Reading a nanobody interface on a cupin domain

The target is a cupin domain-containing protein from an Acidobacteriota bacterium, and the sequence used here may be just one domain of it.

Target sequence: MKTMHEGLQLFSIGATQAQITEAYAPVNLAVFDGFAVRLGKFQGEFERWHAHDHEDETFIVLEGAITFQTEIGDFHLTPGQGITIPKGLQHCPRANETGPMPLALILEKVETKRLGDG

The binder is a nanobody (VHH), which starts as: DVQLVESGGGLVQAGGSLRLSCAASGFTFSDYFMYWGRQAPGKGREWVSGINADGKYTYYADSVKGRFTISRDNAKNTLYLQMNNLKPEDTALYYCARGRRKPGGSIYWGQGTQVTVSS

Structure prediction before any mutation:
């Protein structure tokens, strides 16, 4: 759902997730003050272990289960749980290879690159 | 073989300071994220502080932020934890850990060094 007025941003998680057909291809729900609220689906292992030099990322699981593999261990998240991956920490999300794709909110700066900085 | 040997623990009065060291061997120290964890009696393991391979990023649990400082000397293969303004709640076995570099990689821990903070 798109905003009805300039600057006012109305969105629906339900409507937006129906349009997401690919894992690891998040879409913006809203953008404000240089930050994005993004919605993404997860399937299998993300294509590479990565870190962001200048951005923290927060993930909040809405449906299914997602494992965040990091330099300091695996973090297994289910709906209602979240994780903040601080800048500089290498990580690689993983989810089920088949079946329904888990869904999460992603909160980060708009310039955050999906594949990291390095 | 990977070895992590902690030292510098002991008994200290509240408000005091200690400096922990972790001597690393058996791997290329400068390639790895390193961190400190602690375990108090009757409690689960708690993550304390971490530092990335080249030392550019440091990370702290909220309970120690501003009081503890992590550092590394990659030339000496040594990880450090400077602990200032110690509190009785900091009493724990402190252990050094080597992070992993890839999915499925191993995390290695040392035996730990005891820190006891008396009131």
């Amino acid at each position: 759902m798109k905003t009805m007025h300039e600057g006012l941003q109305l969105f629906s998680i339900g409507a937006t997730q129906a349009q997401i057909t690919e894992a690891y291809a998040p879409v913006n729900l809203a953008v404000f003050d240089g930050f994005a609220v993004r919605l993404g689906k997860f399937q299998g292992e993300f294509e590479r272990w990565h870190a962001h030099d200048h951005e923290d990322e927060t993930f909040i699981v809405l449906e299914g289960a997602i494992t965040f593999q990091t330099e300091i261990g695996d973090f297994h998240l289910t709906p209602g749980q979240g994780i903040t991956i601080p800048k500089g920490l290498q990580h690689c999300p993983r989810a089920n290879e088949t079946g329904p794709m888990p869904l999460a909110l992603i909160l980060e700066k708009v310039e955050t690159k999906r594949l990291g900085d390095g | 073989d990977v070895q992590l040997v902690e030292s510098g623990g002991g008994l200290v009065q509240a408000g005091g300071s200690l400096r922990l060291s972790c001597a690393a061997s058996g791997f290329t120290f400068s390639d790895y994220f390193m961190y400190w964890g602690r375990q108090a009696p009757g409690k689960g393991r708690e993550w304390v502080s971490g530092i990335n391979a080249d030392g550019k990023y440091t990370y702290y649990a909220d309970s120690v932020k501003g009081r503890f400082t992590i550092s590394r000397d990659n030339a000496k293969n040594t990880l450090y934890l400077q602990m200032n303004n110690l509190k009785p709640e900091d009493t724990a076995l402190y252990y050094c850990a080597r992070g992993r570099r890839k999915p499925g990689g191993s995390i290695y821990w040392g035996q730990g060094t005891q820190v006891t903070v008396s009131s």

The site consists of target strand residues T70, G73 and D74 and target loop residues W49, D53, E71, I72 and P86 through L89. Numbering runs sequentially along each chain, not by an antibody scheme, and residues belong to the binder unless marked as the target's. Every structure and effect on binding below is a computed prediction, plausible perhaps, but never measured.

All three binding loops take part at the start. In CDR1, F33 rests on target E71, I72 and L89, while Y35 meets target I72, as does framework W47. In CDR2, Y57 and Y59 lie along the target's P86 to L89 loop. CDR3 places R100 by target D74, P103 by target W49 and I107 by target I72. Each variant is built on the best design so far, called the baseline, and compared with it.

1. R100H/K102Y, both in CDR3, is a large predicted loss. R100 hydrogen-bonds to the backbone of target T70 and E71 and forms a salt bridge with target D74, while K102 only grazes target W49. The variant cannot be placed reliably. A shorter, mostly neutral histidine may replace arginine poorly, though the tyrosine could also be responsible.

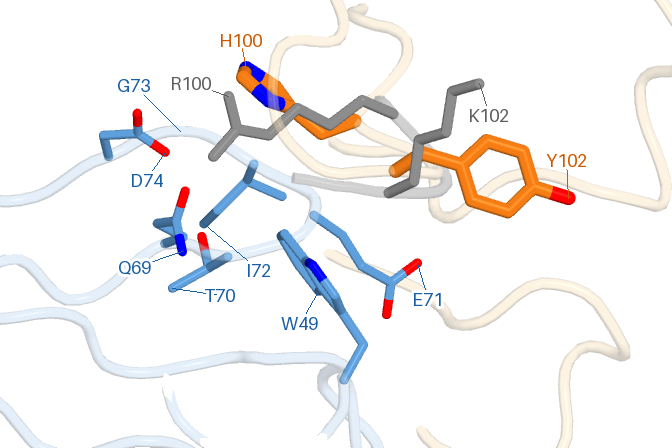
R100H/K102Y near target W49, T70, E71 and D74, with old side chains in gray, new ones in orange and target residues in blue. Here and below, any dashes link polar atoms that lie close in one sampled model; some don't hold up in repeat predictions, and the text doesn't count them.

2. I107N, in CDR3, ranks about level with the baseline and is not kept. Isoleucine sits against target I72, whereas the polar asparagine only brushes target E71 and I72. This particular hydrophobic contact appears to contribute little.

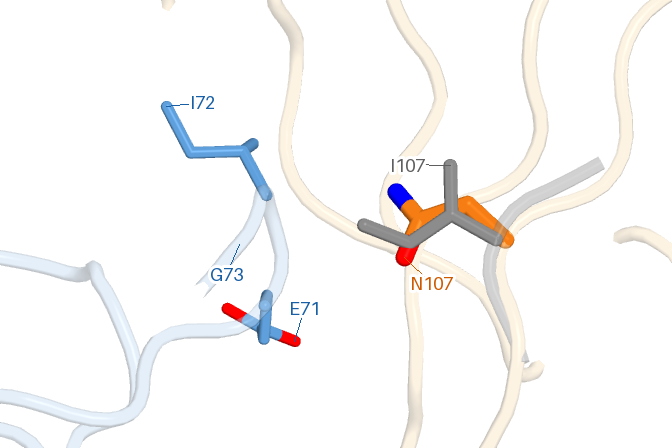
I107N beside target E71, I72 and G73.

3. Y35I/R100Y leaves predicted binding essentially unchanged, so the starting design stays. I35 still meets target I72. Y100 keeps the backbone bond to target E71, leans on target W49 and hydrogen-bonds to target D74 in place of the salt bridge, suggesting that position 100 can work without a charge.

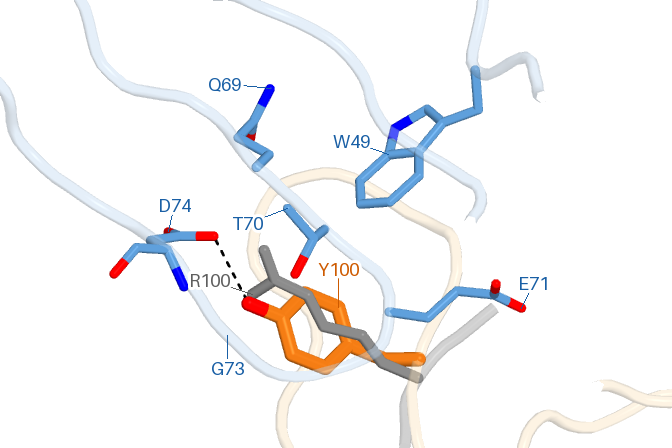
R100Y with target W49, E71, G73 and D74.

4. R100Q/K102G is a predicted gain and becomes the baseline. Q100 preserves the bonds to the backbone of target T70 and E71, hydrogen-bonds to target D74 and reaches target W49. G102 skims that tryptophan as lysine did, while P103 loosens from target W49 and I107 from target I72. A neutral amide may suit this strand, or glycine may let CDR3 settle more easily, but the two effects cannot be separated.

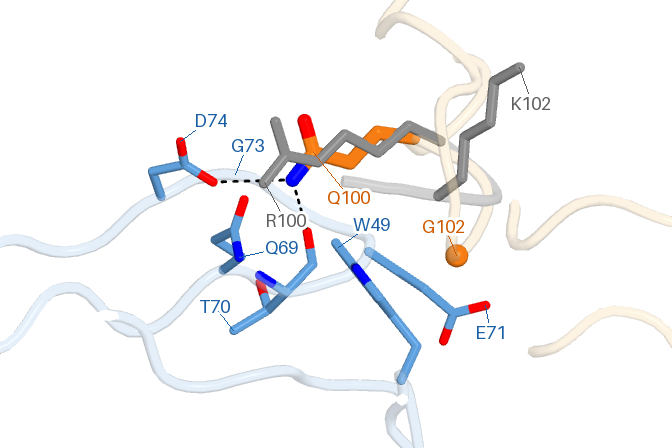
R100Q/K102G near target W49, T70, E71 and D74.

5. G102L/P103R scores about the same as the baseline and is set aside. Leucine settles against target W49, but Q100 loses its contact with that ring, and R103 finds no lasting partner where proline made a glancing contact. One contact may simply have been traded for another.

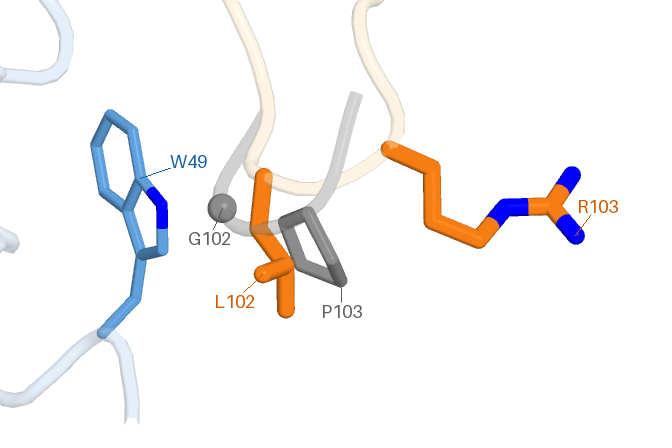
G102L/P103R beside target W49.

6. Y35R/Y59Q ranks far lower. In the baseline, Y35 lies against target I72, and Y59 rests on target P86 while hydrogen-bonding to the backbone of target K87 and L89. No dependable binding arrangement emerges for the variant. Placing a charge beside an isoleucine and removing the CDR2 ring are both plausible costs.

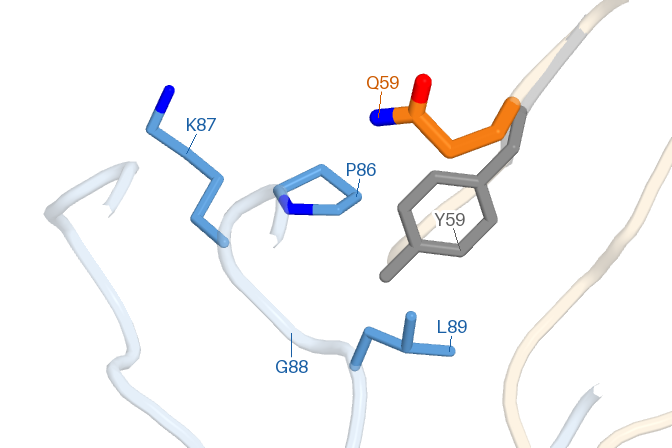
Y59Q, overlaid on the baseline pose, with target P86 through L89.

7. F33N/N52T, spanning CDR1 and CDR2, is predicted to bind more weakly. N33 hydrogen-bonds to target E71 and the backbone of target G88 but gives up phenylalanine's contacts with target I72 and L89. Position 52 remains peripheral. W47 gains a bond to the backbone of target I72, while Y57 loses contact with target G88 and Y59 its bond to target L89. The new polar contacts seem not to repay the lost hydrophobic cover, although T52 may share the blame.

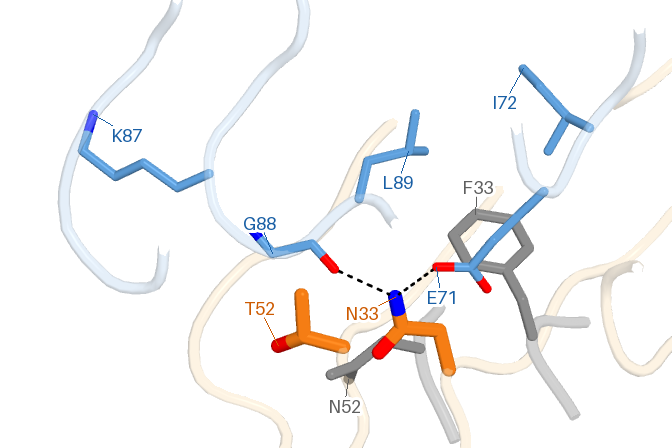
F33N/N52T among target E71, I72, G88 and L89.

8. P103E scores far below the baseline. Proline has only a light contact with target W49, yet with glutamate the binder has no convincing placement. That contact does not explain the loss. Proline may shape CDR3, or a negative charge may be unwelcome near a site bearing target E71 and D74.

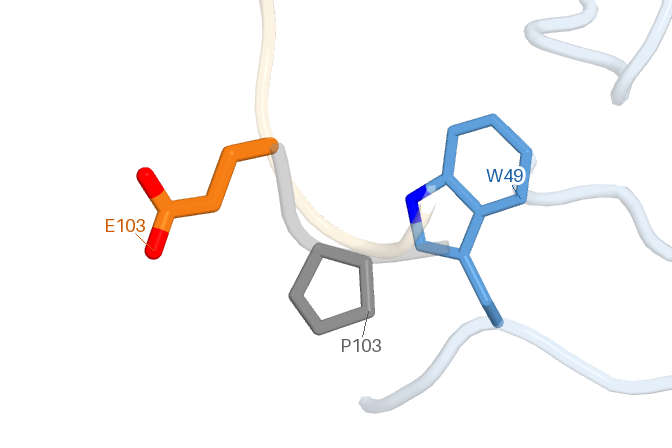
P103E, overlaid on the baseline pose, beside target W49.

9. Y35I/G102S is a better predicted binder, and both substitutions carry forward. I35 takes over tyrosine's contact with target I72, S102 sits more firmly on target W49 than glycine did, and I107 returns to target I72. Closer fitting at either target residue could account for the gain, and neither substitution is tested alone.

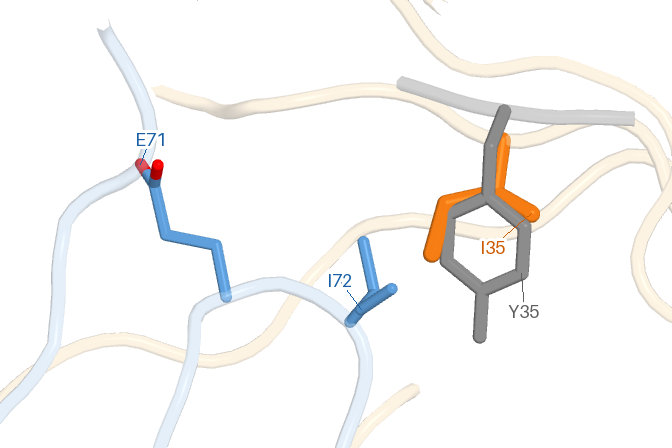
Y35I next to target E71 and I72.

10. R101F/I107V, both in CDR3, brings a large predicted loss. R101 is only at the fringe of target W49 and I107 contacts target I72, but the variant's position on the target is uncertain. Since position 107 tolerates asparagine in variant 2, suspicion falls more on R101F, for reasons the contacts do not reveal.

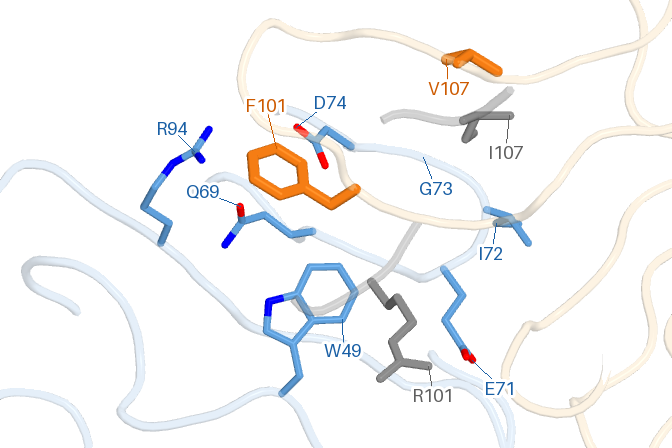
R101F/I107V, overlaid on the baseline pose, near target W49, E71 and I72.

11. I35Y/I107P ranks far below the baseline. Both isoleucines lie against target I72, and their replacements yield no reliable complex. Tyrosine at 35 is compatible with earlier designs, so proline, which restricts the backbone and lacks an amide hydrogen, is the likelier source of disruption.

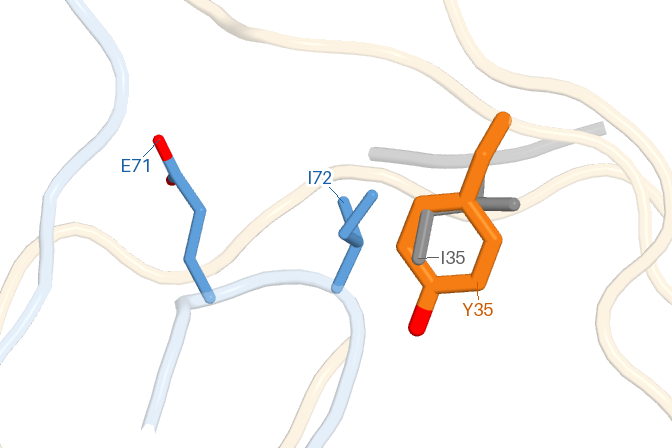
I35Y beside target E71 and I72.

12. G99A/Q100R, in CDR3, is predicted to bind much more weakly. A99 makes fuller contact with target E71 than glycine did, and R100 restores the salt bridge to target D74. P103 gains contacts with target W49 and Q69, while S102 loses its hold on target W49 and Y59 its bond to target L89. These exchanges do not readily explain so large a drop. The added methyl group might strain the loop, and a salt bridge evidently guarantees nothing.

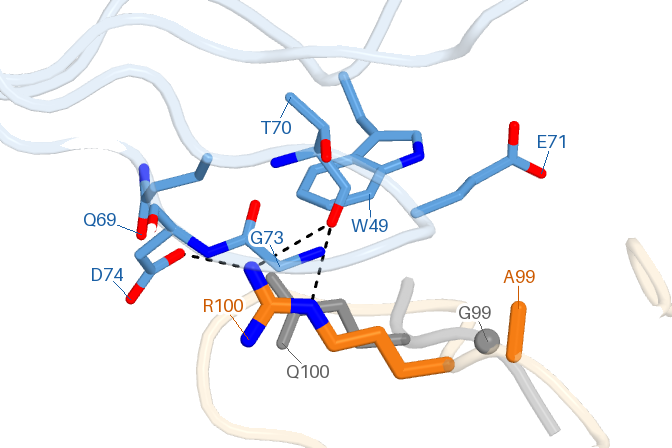
G99A/Q100R with target W49, T70, E71 and D74.

13. I35M is predicted to bind more tightly and becomes the baseline. Methionine contacts target I72 as isoleucine did, while I107 slips off that residue. Here the gain belongs to a single substitution. The contacts offer no clear reason, but a flexible, unbranched side chain may fit around target I72 more comfortably.

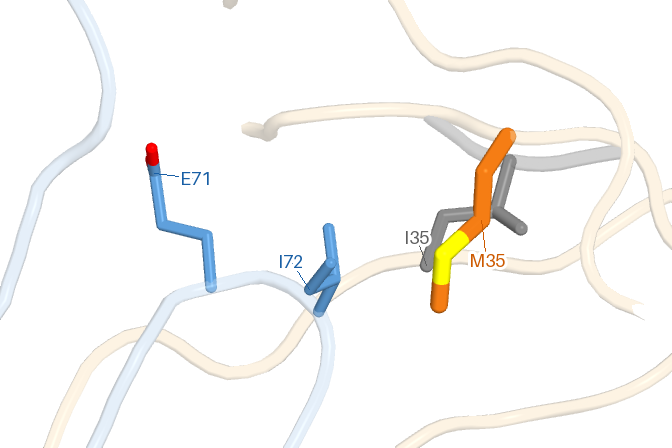
I35M next to target E71 and I72.

14. Y59Q on its own is a far poorer predicted binder. Tyrosine supplies a ring against target P86 and hydrogen bonds to the backbone of target K87 and L89, whereas the glutamine variant finds no trustworthy fit. Glutamine can hydrogen-bond but presumably lacks the reach and flat surface. This substitution could be enough to explain variant 6.

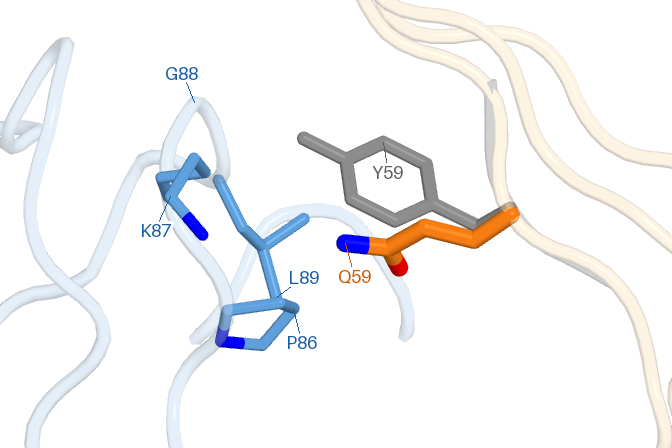
Y59Q, overlaid on the baseline pose, by target P86, K87 and L89.

15. Q100T/P103I scores far lower. Q100 ties CDR3 to target T70, E71 and D74, and P103 lightly touches target W49. With both replaced, the binding geometry is unresolved. Threonine may be too short to reproduce glutamine's bonds, and losing proline may also alter the loop.

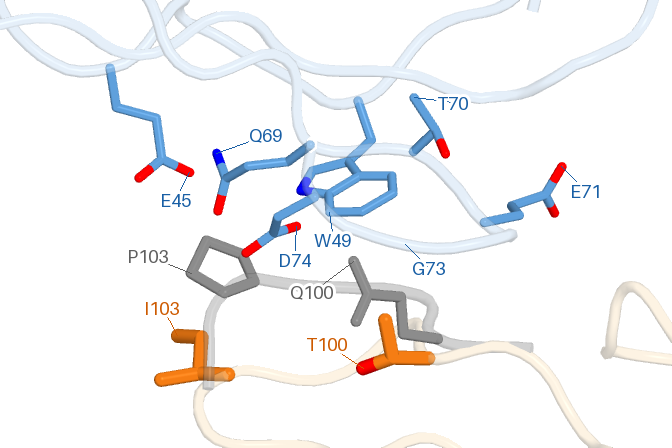
Q100T/P103I, overlaid on the baseline pose, near target W49, T70, E71 and D74.

16. Y59L/R101T produces a large predicted loss. L59 still rests on target P86 but has no hydroxyl to offer the backbone of target K87 and L89. T101, like arginine, makes only marginal contact. Hydrophobic contact alone seems insufficient at 59, although the change at 101 may contribute.

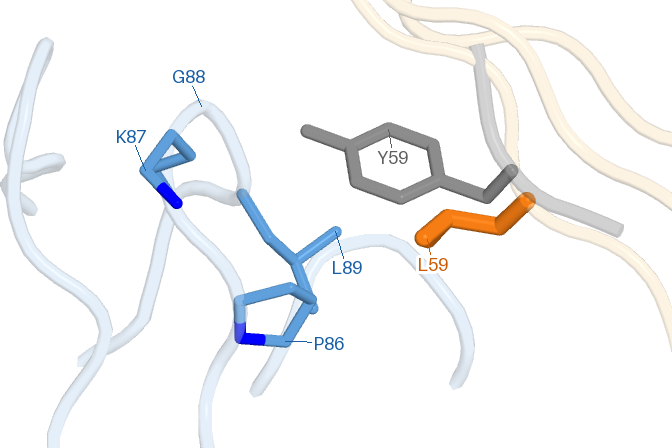
Y59L with target P86 through L89.

17. Y57H/R101E falls far below the baseline. Y57 hydrogen-bonds to the backbone of target D53 and lies across target D53, K87 and G88, while R101 just brushes target W49. The variant has no well-defined placement. Histidine may not span the two target loops, and the charge reversal at 101 may be unfavorable near the target's acidic residues.

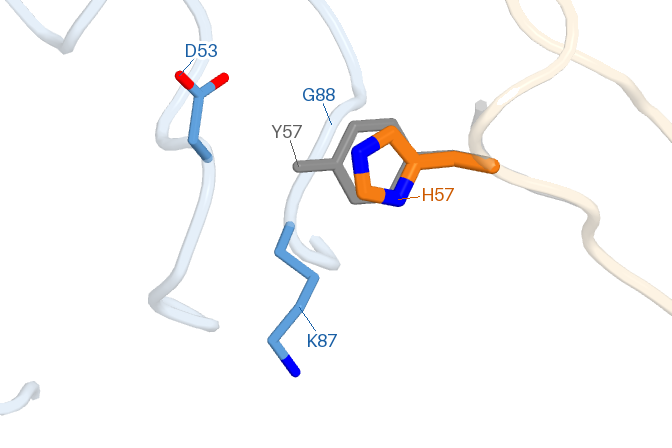
Y57H, overlaid on the baseline pose, beside target D53, K87 and G88.

18. Y57H/Q100Y ranks much lower. It replaces both the residue bonded to target D53 and the one bonded to target T70, E71 and D74, and no credible complex results. Y100 is tolerated in variant 3, albeit in a different background, which points tentatively to Y57H.

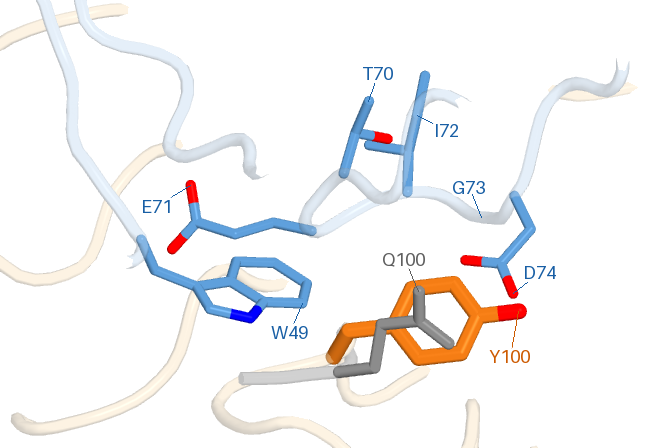
Q100Y, overlaid on the baseline pose, near target W49, T70, E71 and D74.

19. Y57V is predicted to bind far more weakly, so the baseline stands. With valine, the binder cannot be positioned with confidence. The short, branched side chain has no hydroxyl for the backbone of target D53 and probably cannot cover target K87 and G88 as tyrosine does.

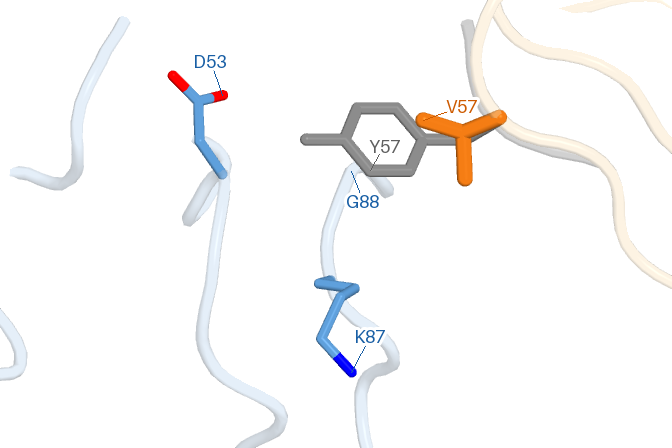
Y57V, overlaid on the baseline pose, with target D53, K87 and G88.

The best design overall is variant 13, which differs from the start by Y35M/R100Q/K102S. It ranks far above the starting nanobody, and its interface is predicted with moderate confidence.

Final sequence: DVQLVESGGGLVQAGGSLRLSCAASGFTFSDYFMMWGRQAPGKGREWVSGINADGKYTYYADSVKGRFTISRDNAKNTLYLQMNNLKPEDTALYYCARGQRSPGGSIYWGQGTQVTVSS

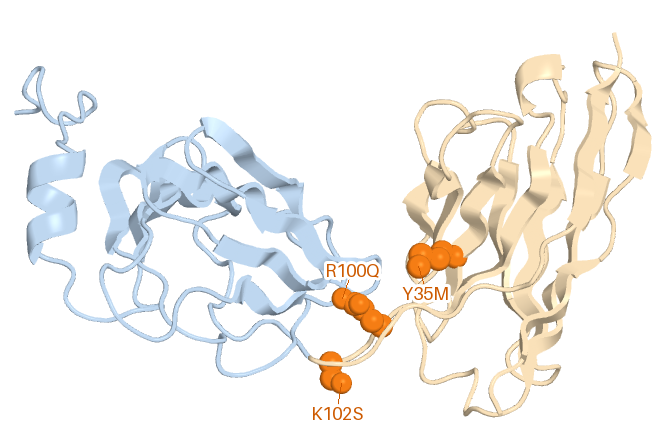
The whole final complex, with the target in pale blue, the binder in pale orange and the side chains of Y35M/R100Q/K102S as orange spheres.

The predictions favor an interface carried by binder positions 33, 35, 57, 59 and 100. The clearest preference is for tyrosine at 57 and 59, where each lays a ring on the target's loops and hydrogen-bonds to their backbone. Around target I72 and L89, they favor hydrophobic cover, with methionine ahead of isoleucine at 35 and, on less direct evidence, phenylalanine at 33. Position 100 seems to want a polar side chain long enough to bond with target D74 while its backbone pairs with target E71. Glutamine does this without a charge, accompanied in the higher-ranking designs by a small residue at 102.

The changes to avoid are replacing either CDR2 tyrosine at the interface and putting glutamate at 103. Paired substitutions also suggest caution with histidine or threonine at 100, proline at 107, G99A combined with Q100R, and any replacement of R101. Contacts alone are an incomplete guide on this target: I107 can give up its contact at no apparent cost, while a substitution at the lightly engaged P103 can bring a large predicted loss.